# A nanobody against an NlpC/P60 domain

The target is an NlpC/P60 domain-containing protein from Streptosporangiales, and the sequence used here may be just one domain of it. The binding site spans a helical face, a neighbouring patch of strands and several loops, including the start of the chain.

Target sequence: MRGTPYSWGGGGPDGPSFGIGRGAGTRGFDCSGLAEYAWSRAGARIGGDTSAQWNAGVHVPRSQIRPGDLIFFASNPANPATIHHVGIAIDATRMVHAPFTGSTVRVDTWAGVPSREREFIGIVRPA

The binder was a nanobody (VHH), numbered sequentially along its chain and not by an antibody scheme.

Starting design: EVQLVESGGGVVQPGGSLRLSCVASRIDFDTRIFAWYRQTPGNQRDWLATIITPEFTLYADSVKGRFTVSRDNAKNTVYLQMNSLRPEDTALYYCRDEVTGYWGQGTLVTVSS

Co-folded model of the target and the binder:
Amino acid sequence: MRGTPYSWGGGGPDGPSFGIGRGAGTRGFDCSGLAEYAWSRAGARIGGDTSAQWNAGVHVPRSQIRPGDLIFFASNPANPATIHHVGIAIDATRMVHAPFTGSTVRVDTWAGVPSREREFIGIVRPA
Amino acid sequence: EVQLVESGGGVVQPGGSLRLSCVASRIDFDTRIFAWYRQTPGNQRDWLATIITPEFTLYADSVKGRFTVSRDNAKNTVYLQMNSLRPEDTALYYCRDEVTGYWGQGTLVTVSS
């Protein structure tokens, strides 16, 4: 409801932008565009899609999660090629993310949520 | 169109505090991301802080722990609380709507003994 709109293909190092396809009419972020903006402010270049971002730093154990870490979700958690979503950790249980078309950038609890727990594949701490 | 008006600047001694305000009008405030920047004469504007959501804020290393950005959606206002001010914080301070790129006109902060 409130917040910066999700936009498919939107966002990048300089902020929200018009997306592509269904996102072409909306200035906003997709999940990876939000992550890219946030980490560009911290001086890290993590790439513009989830595949690049999965490889943009050190993989850390879930028990060592800290604010700013990237949290990844895959349709098959045994296969990184199926990653379809990324969020930015706020704390041990919550993330800020751009969830999907029609939504807005928001904070959600992911820890303990069955669908998120099933799809959780790992955490990256950008360099 | 969008208007961003900064206020709250002034003269303060080192170690002091100021709270800056940025009032936005003519926009869907809740959908926007706001940032604070500052500028000294002859230099580029330096990014200081961004508020993405009330719970997710970003800070430049130079101000981390001293400055806090916040927003009040009911008042269409973004704040920058500046504590432990130093002479090197003397600058013209701007807010910016990161979605559209619009700037305010700036408010001057002078930190001197």

All structures and binding outcomes described here were computed, and none came from an experiment. Each variant was made from the best design so far and compared with it.

## The strand patch and the face around target Tyr37

The first substitution was F56I, in CDR2. Binder Phe56 had rested against target Ala38, Ile88, Ile90 and Val96, a nonpolar patch where helix meets strands. With F56I in place, the binder was predicted to bind worse, and the starting design was kept. The variant could not be placed on the target with confidence, so its contacts are unknown. Isoleucine is hydrophobic too, but may lack the reach and breadth of a ring.

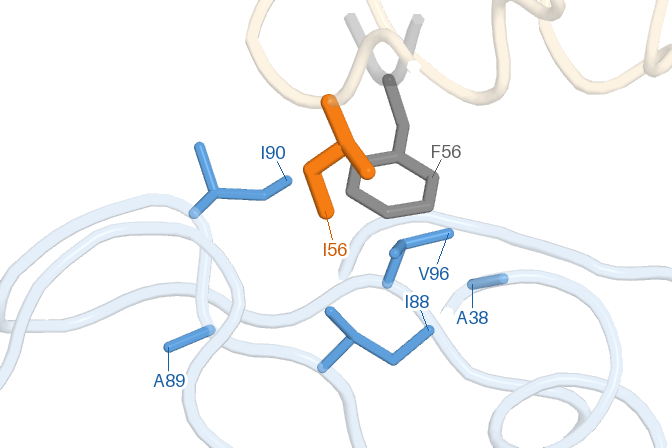
F56I with target Ala38, Ile88, Ala89, Ile90 and Val96, showing the old side chain in gray, the new one in orange and target residues in blue. Dashes in these pictures mark polar contacts in a single prediction; the text follows the consensus of the predictions, so the two can differ.

Next came I33L, in CDR1, where binder Ile33 had touched target Thr4 and Phe29. For predicted binding, I33L was highly beneficial, and it was carried forward. Leu33 kept Phe29 and exchanged Thr4 for Pro16 and Tyr37 of the target. Elsewhere, binder Thr31 lost its backbone hydrogen bond to target Thr4, and binder Phe56 left target Ala38. Leucine has the same atoms as isoleucine but branches farther from the backbone, which probably let it settle among the target's three rings.

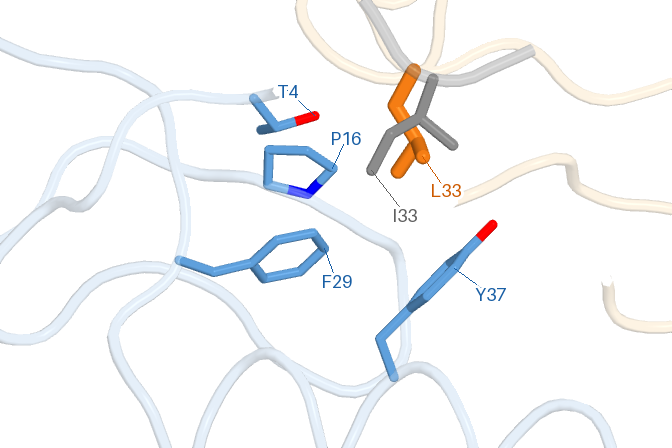
I33L beside target Thr4, Pro16, Phe29 and Tyr37.

F56V replaced the binder ring that now lay on target Ile88, Ile90 and Val96. Here the prediction was that binding deteriorated, so Phe56 stayed. Val56 reached only target Val96. As with isoleucine, a short branched side chain seemed unable to cover the patch.

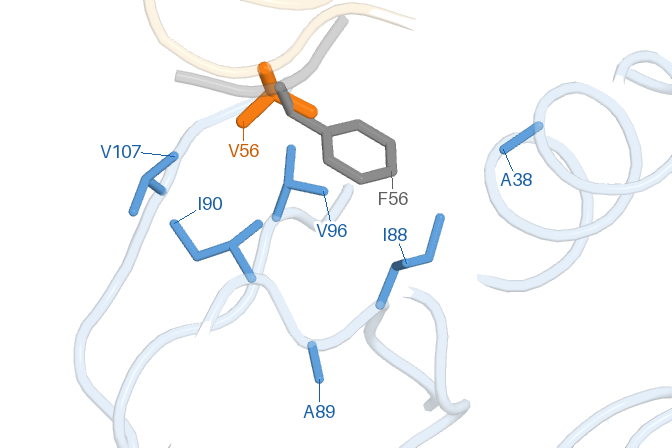
F56V with target Ala38, Ile88, Ala89, Ile90, Val96 and Val107.

The E98L variant altered CDR3, where binder Glu98 had formed a hydrogen bond with target Tyr37 and a salt bridge with target Arg41. It was computed to be much the weaker binder and was dropped. No reliable arrangement of the complex emerged. Leucine can neither accept a hydrogen bond nor balance an arginine's charge, so the loss of these polar interactions is a likely cause.

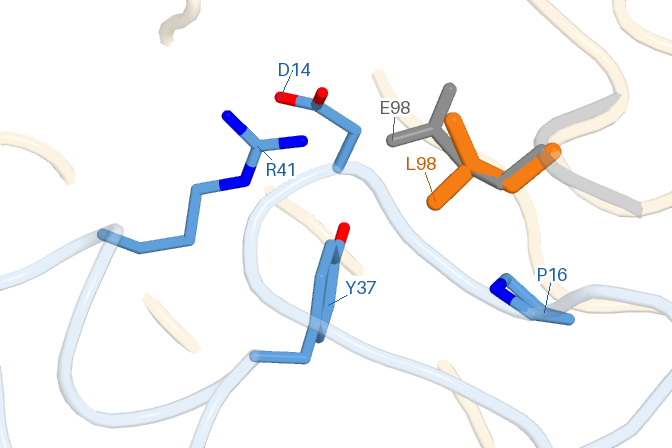
E98L, with the variant laid onto the earlier design's pose, near target Asp14, Pro16, Tyr37 and Arg41.

L33F exchanged the binder leucine nestled among target Pro16, Phe29 and Tyr37. Put simply, it made the modelled binder hold the target far less tightly, and Leu33 was retained. Phe33 touched all the same residues and added target Thr4, but binder Ile52 lost contact with target Leu34. The larger ring may have wedged the surfaces apart nearby. Together with the isoleucine result, this suggested a position sensitive to both size and shape.

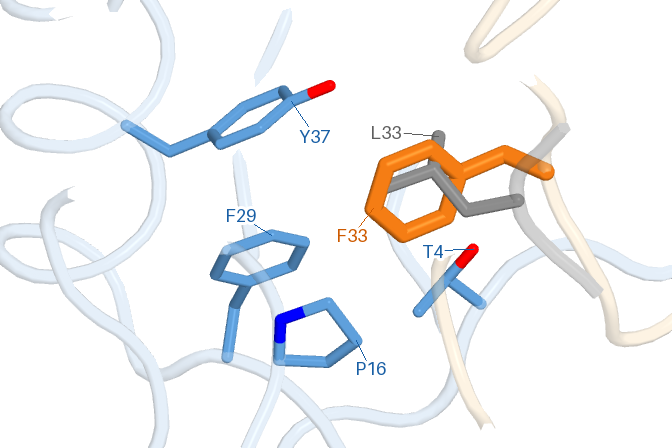
L33F among target Thr4, Pro16, Phe29 and Tyr37.

## The Arg27 loop and the helix

V99E changed a CDR3 valine that had leaned on target Pro16 and Arg27. With this substitution, the complex was expected to be less stable, and the variant was set aside. Glu99 lay against Arg27 and made a backbone hydrogen bond to it, but formed no salt bridge and no longer touched Pro16. Placing an acid near an arginine did not guarantee an ion pair, and it probably cost useful packing on the proline.

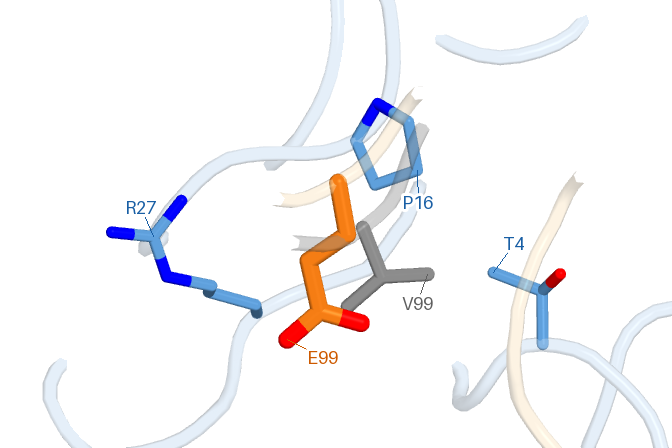
V99E near target Thr4, Pro16 and Arg27.

I52T, in CDR2, replaced a binder isoleucine seated on target Leu34 and Tyr37 of the helix. With threonine there, predicted binding was far worse, so Ile52 remained. The model gave no dependable position for the binder. Threonine is smaller and carries a hydroxyl, and plausibly left this hydrophobic surface poorly covered.

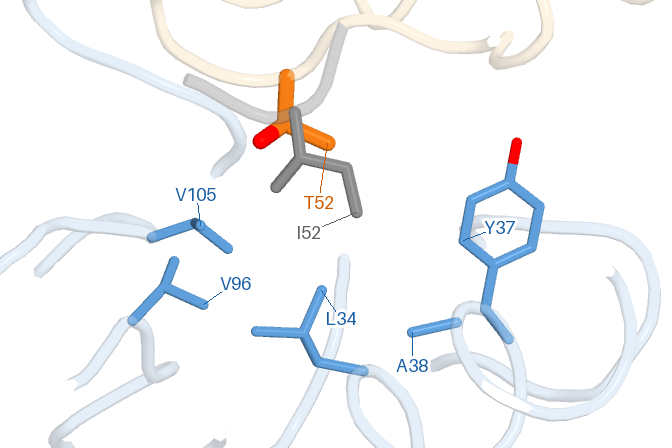
I52T with target Leu34, Tyr37, Ala38, Val96 and Val105.

I52Y put an aromatic ring in place of the same isoleucine, on target Leu34 and Tyr37. For computed binding, it was very harmful and was not kept. Again the binder's placement was uncertain. Tyrosine may have been too bulky, although it also shares a hydroxyl with threonine, so size and polarity could not be separated. Both results were consistent with a need for a medium, wholly nonpolar side chain.

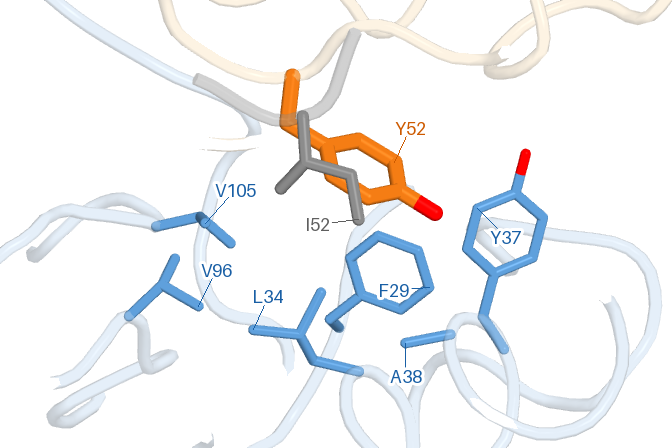
I52Y, with the variant laid onto the earlier design's pose, near target Phe29, Leu34, Tyr37, Ala38, Val96 and Val105.

V99T returned to the binder valine on target Pro16 and Arg27. The result was that predicted binding improved, and this variant, carrying I33L and V99T, became the best design so far. Thr99 kept both contacts, and its neighbour, binder Thr100, now also lay against Arg27. Threonine has nearly the shape of valine, so it could preserve the proline contact that glutamate had lost. Its hydroxyl may suit the polar surroundings of an arginine, though no new hydrogen bond was seen.

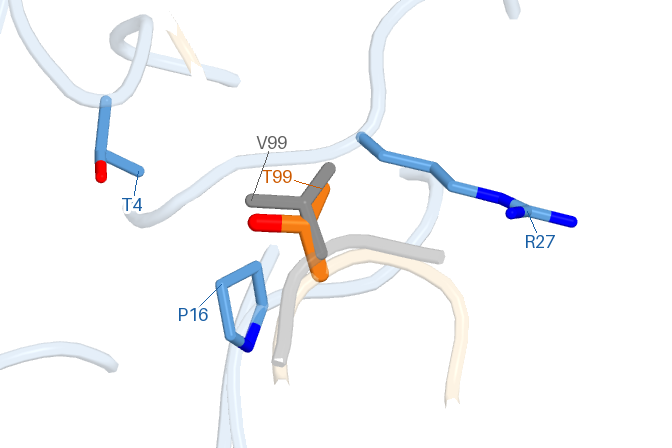
V99T beside target Thr4, Pro16 and Arg27.

## The strands and the surrounding loops

The F56W variant enlarged the binder ring covering target Ile88, Ile90 and Val96. It was predicted to be a far weaker binder and was discarded. Trp56 kept those contacts and added target Ala38, while the binder's own Tyr37 gained a hydrogen bond to target Arg41. However, binder Asp30 lost its backbone hydrogen bond to target Gly3, binder Ile52 left target Leu34, and binder Arg96 came close to the like charge of target Arg41.

These scattered changes suggested that the bigger ring had shifted the whole binder. As with L33F, a side chain that touched more of the target came with a poorer fit elsewhere.

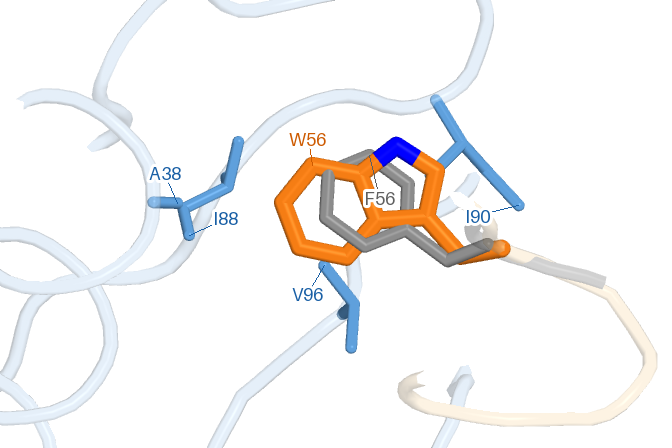
F56W against target Ala38, Ile88, Ile90 and Val96.

The next variant combined D30E and T100L. Binder Asp30 had packed against target Arg2, formed a salt bridge with it, and shared a backbone-to-backbone hydrogen bond with target Gly3. Binder Thr100 had touched target Arg27. In short, the pair left the binder predicted to hold on about as before, and neither substitution was adopted. Glu30 kept only the backbone bond, while Leu100 still touched Arg27. The salt bridge may have mattered little, although opposing effects of the two substitutions could also have cancelled.

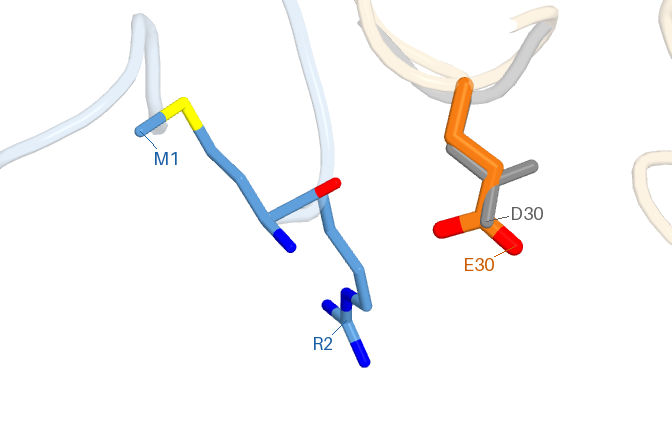
D30E near target Met1 and Arg2.

T53G and E98L were then made together. Binder Thr53 had rested on target Val105, and Glu98, in this design, was hydrogen-bonded to target Tyr37. With both substitutions, the complex was expected to be much less stable, and they were rejected. The model could not settle on a trustworthy binding arrangement. E98L alone had been very damaging in an earlier design and could account for the result, so the effect of glycine at position 53 remained unknown.

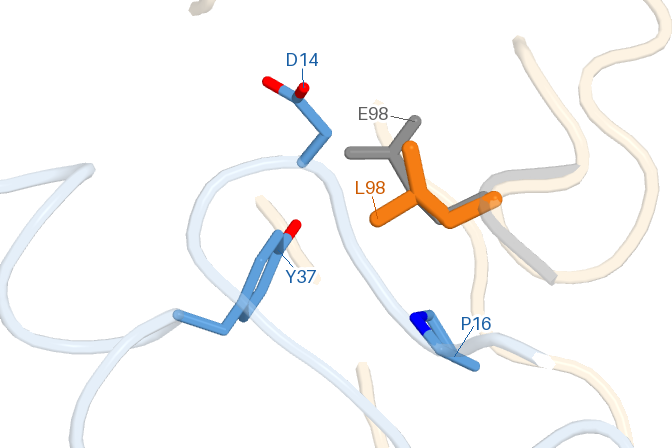
E98L, with the variant laid onto the earlier design's pose, near target Asp14, Pro16 and Tyr37.

D30Y removed the charge from the binder residue that paired with target Arg2 and bonded to the backbone of Gly3. With D30Y in place, the binder was predicted to bind about equally well, and Asp30 stayed. Tyr30 lay against Arg2 and kept the backbone bond, without a salt bridge. This single substitution supported the idea that the charge was dispensable. Main-chain hydrogen bonds can survive very different side chains, as this one did with both glutamate and tyrosine.

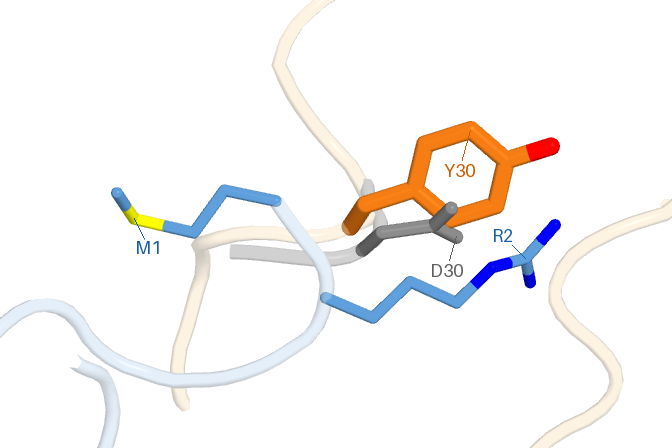
D30Y beside target Met1 and Arg2.

E55R reversed the charge of a CDR2 glutamate that had lain against target Val107. For predicted binding, it was severely harmful, and Glu55 was kept. No convincing model of the complex was obtained. Target Arg94 lies nearby and might have repelled an arginine, but Glu55 had shown no salt bridge to it, so this explanation is tentative.

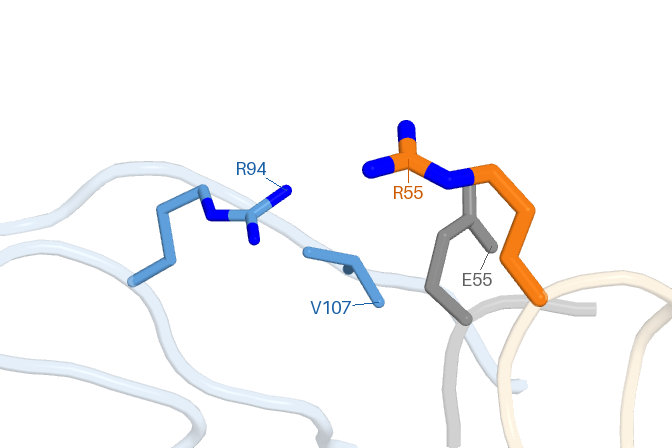
E55R, with the variant laid onto the earlier design's pose, near target Arg94 and Val107.

Another variant paired E55V with T100D, replacing binder residues that had touched target Val107 and Arg27, respectively. The computed outcome was that binding deteriorated sharply, and neither was carried forward. Val55 still met Val107, Asp100 formed a salt bridge with Arg27, and binder Pro54 gained a contact with target Met1. These apparently favourable contacts did not explain the decline. Both variants lacking Glu55 fared badly, which hinted that the glutamate mattered, but T100D could not be excluded as a cause.

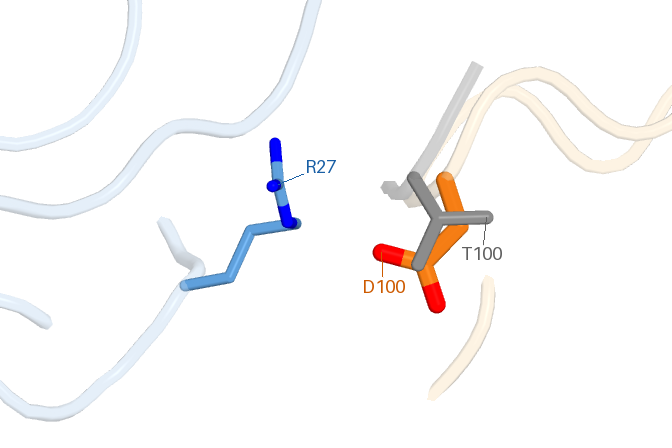
T100D next to target Arg27.

R32E and T100V were introduced together. Binder Arg32, in CDR1, had only grazed target Thr4, while Thr100 had lain on target Arg27. This variant was predicted to be the stronger binder, and both substitutions were kept. Glu32 made no lasting contact with the target, and Val100 stayed on Arg27. Valine may have suited the hydrocarbon stem of the arginine, or the charge reversal may have helped near an arginine-rich surface. Neither was tried alone, so neither could be given the credit.

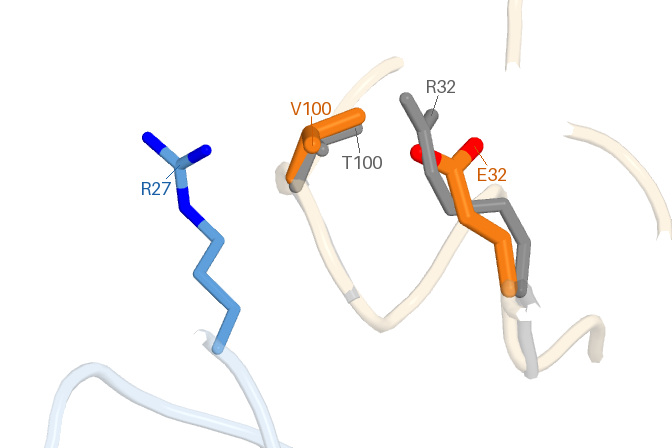
T100V and R32E, shown with target Arg27.

## The interface as a whole

The best design overall carried R32E, I33L, V99T and T100V. It was predicted to bind far better than the starting design, and its interface was modelled with confidence.

Final design: EVQLVESGGGVVQPGGSLRLSCVASRIDFDTELFAWYRQTPGNQRDWLATIITPEFTLYADSVKGRFTVSRDNAKNTVYLQMNSLRPEDTALYYCRDETVGYWGQGTLVTVSS

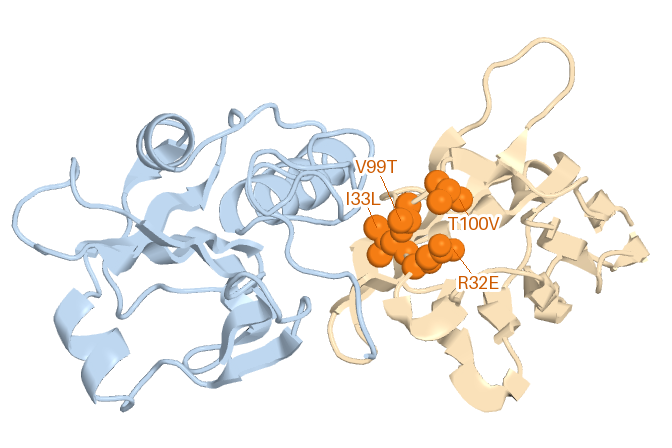
The whole final complex, with the target in pale blue, the binder in pale orange and the side chains that differ from the start as orange spheres.

The predictions favor a closely fitted hydrophobic centre. Binder position 33 suits leucine, set among target Pro16, Phe29 and Tyr37. Position 52 suits isoleucine on target Leu34 and Tyr37, and position 56 suits phenylalanine on target Ile88, Ile90 and Val96. They also favor keeping Glu98, with its hydrogen bond to target Tyr37, and, for less clear reasons, Glu55 beside target Val107. Binder Trp47, Thr50 and Leu58 completed the contact with the helix but were never varied.

At the edges, the predictions favor compact, uncharged residues against target Arg27: threonine at binder position 99, where it also reaches target Pro16, and valine at 100, supported only in combination with Glu32. Binder position 30 appears tolerant, with its backbone bond to target Gly3 retained across the side chains tried.

They argue against oversized rings at binder positions 33, 52 and 56, smaller side chains at 52 and 56, leucine at 98 and arginine at 55. Adding an acid beside target Arg27 showed no predicted benefit, even when a salt bridge formed. In these models, the target favored side chains that fitted their own patch without disturbing the rest of the interface.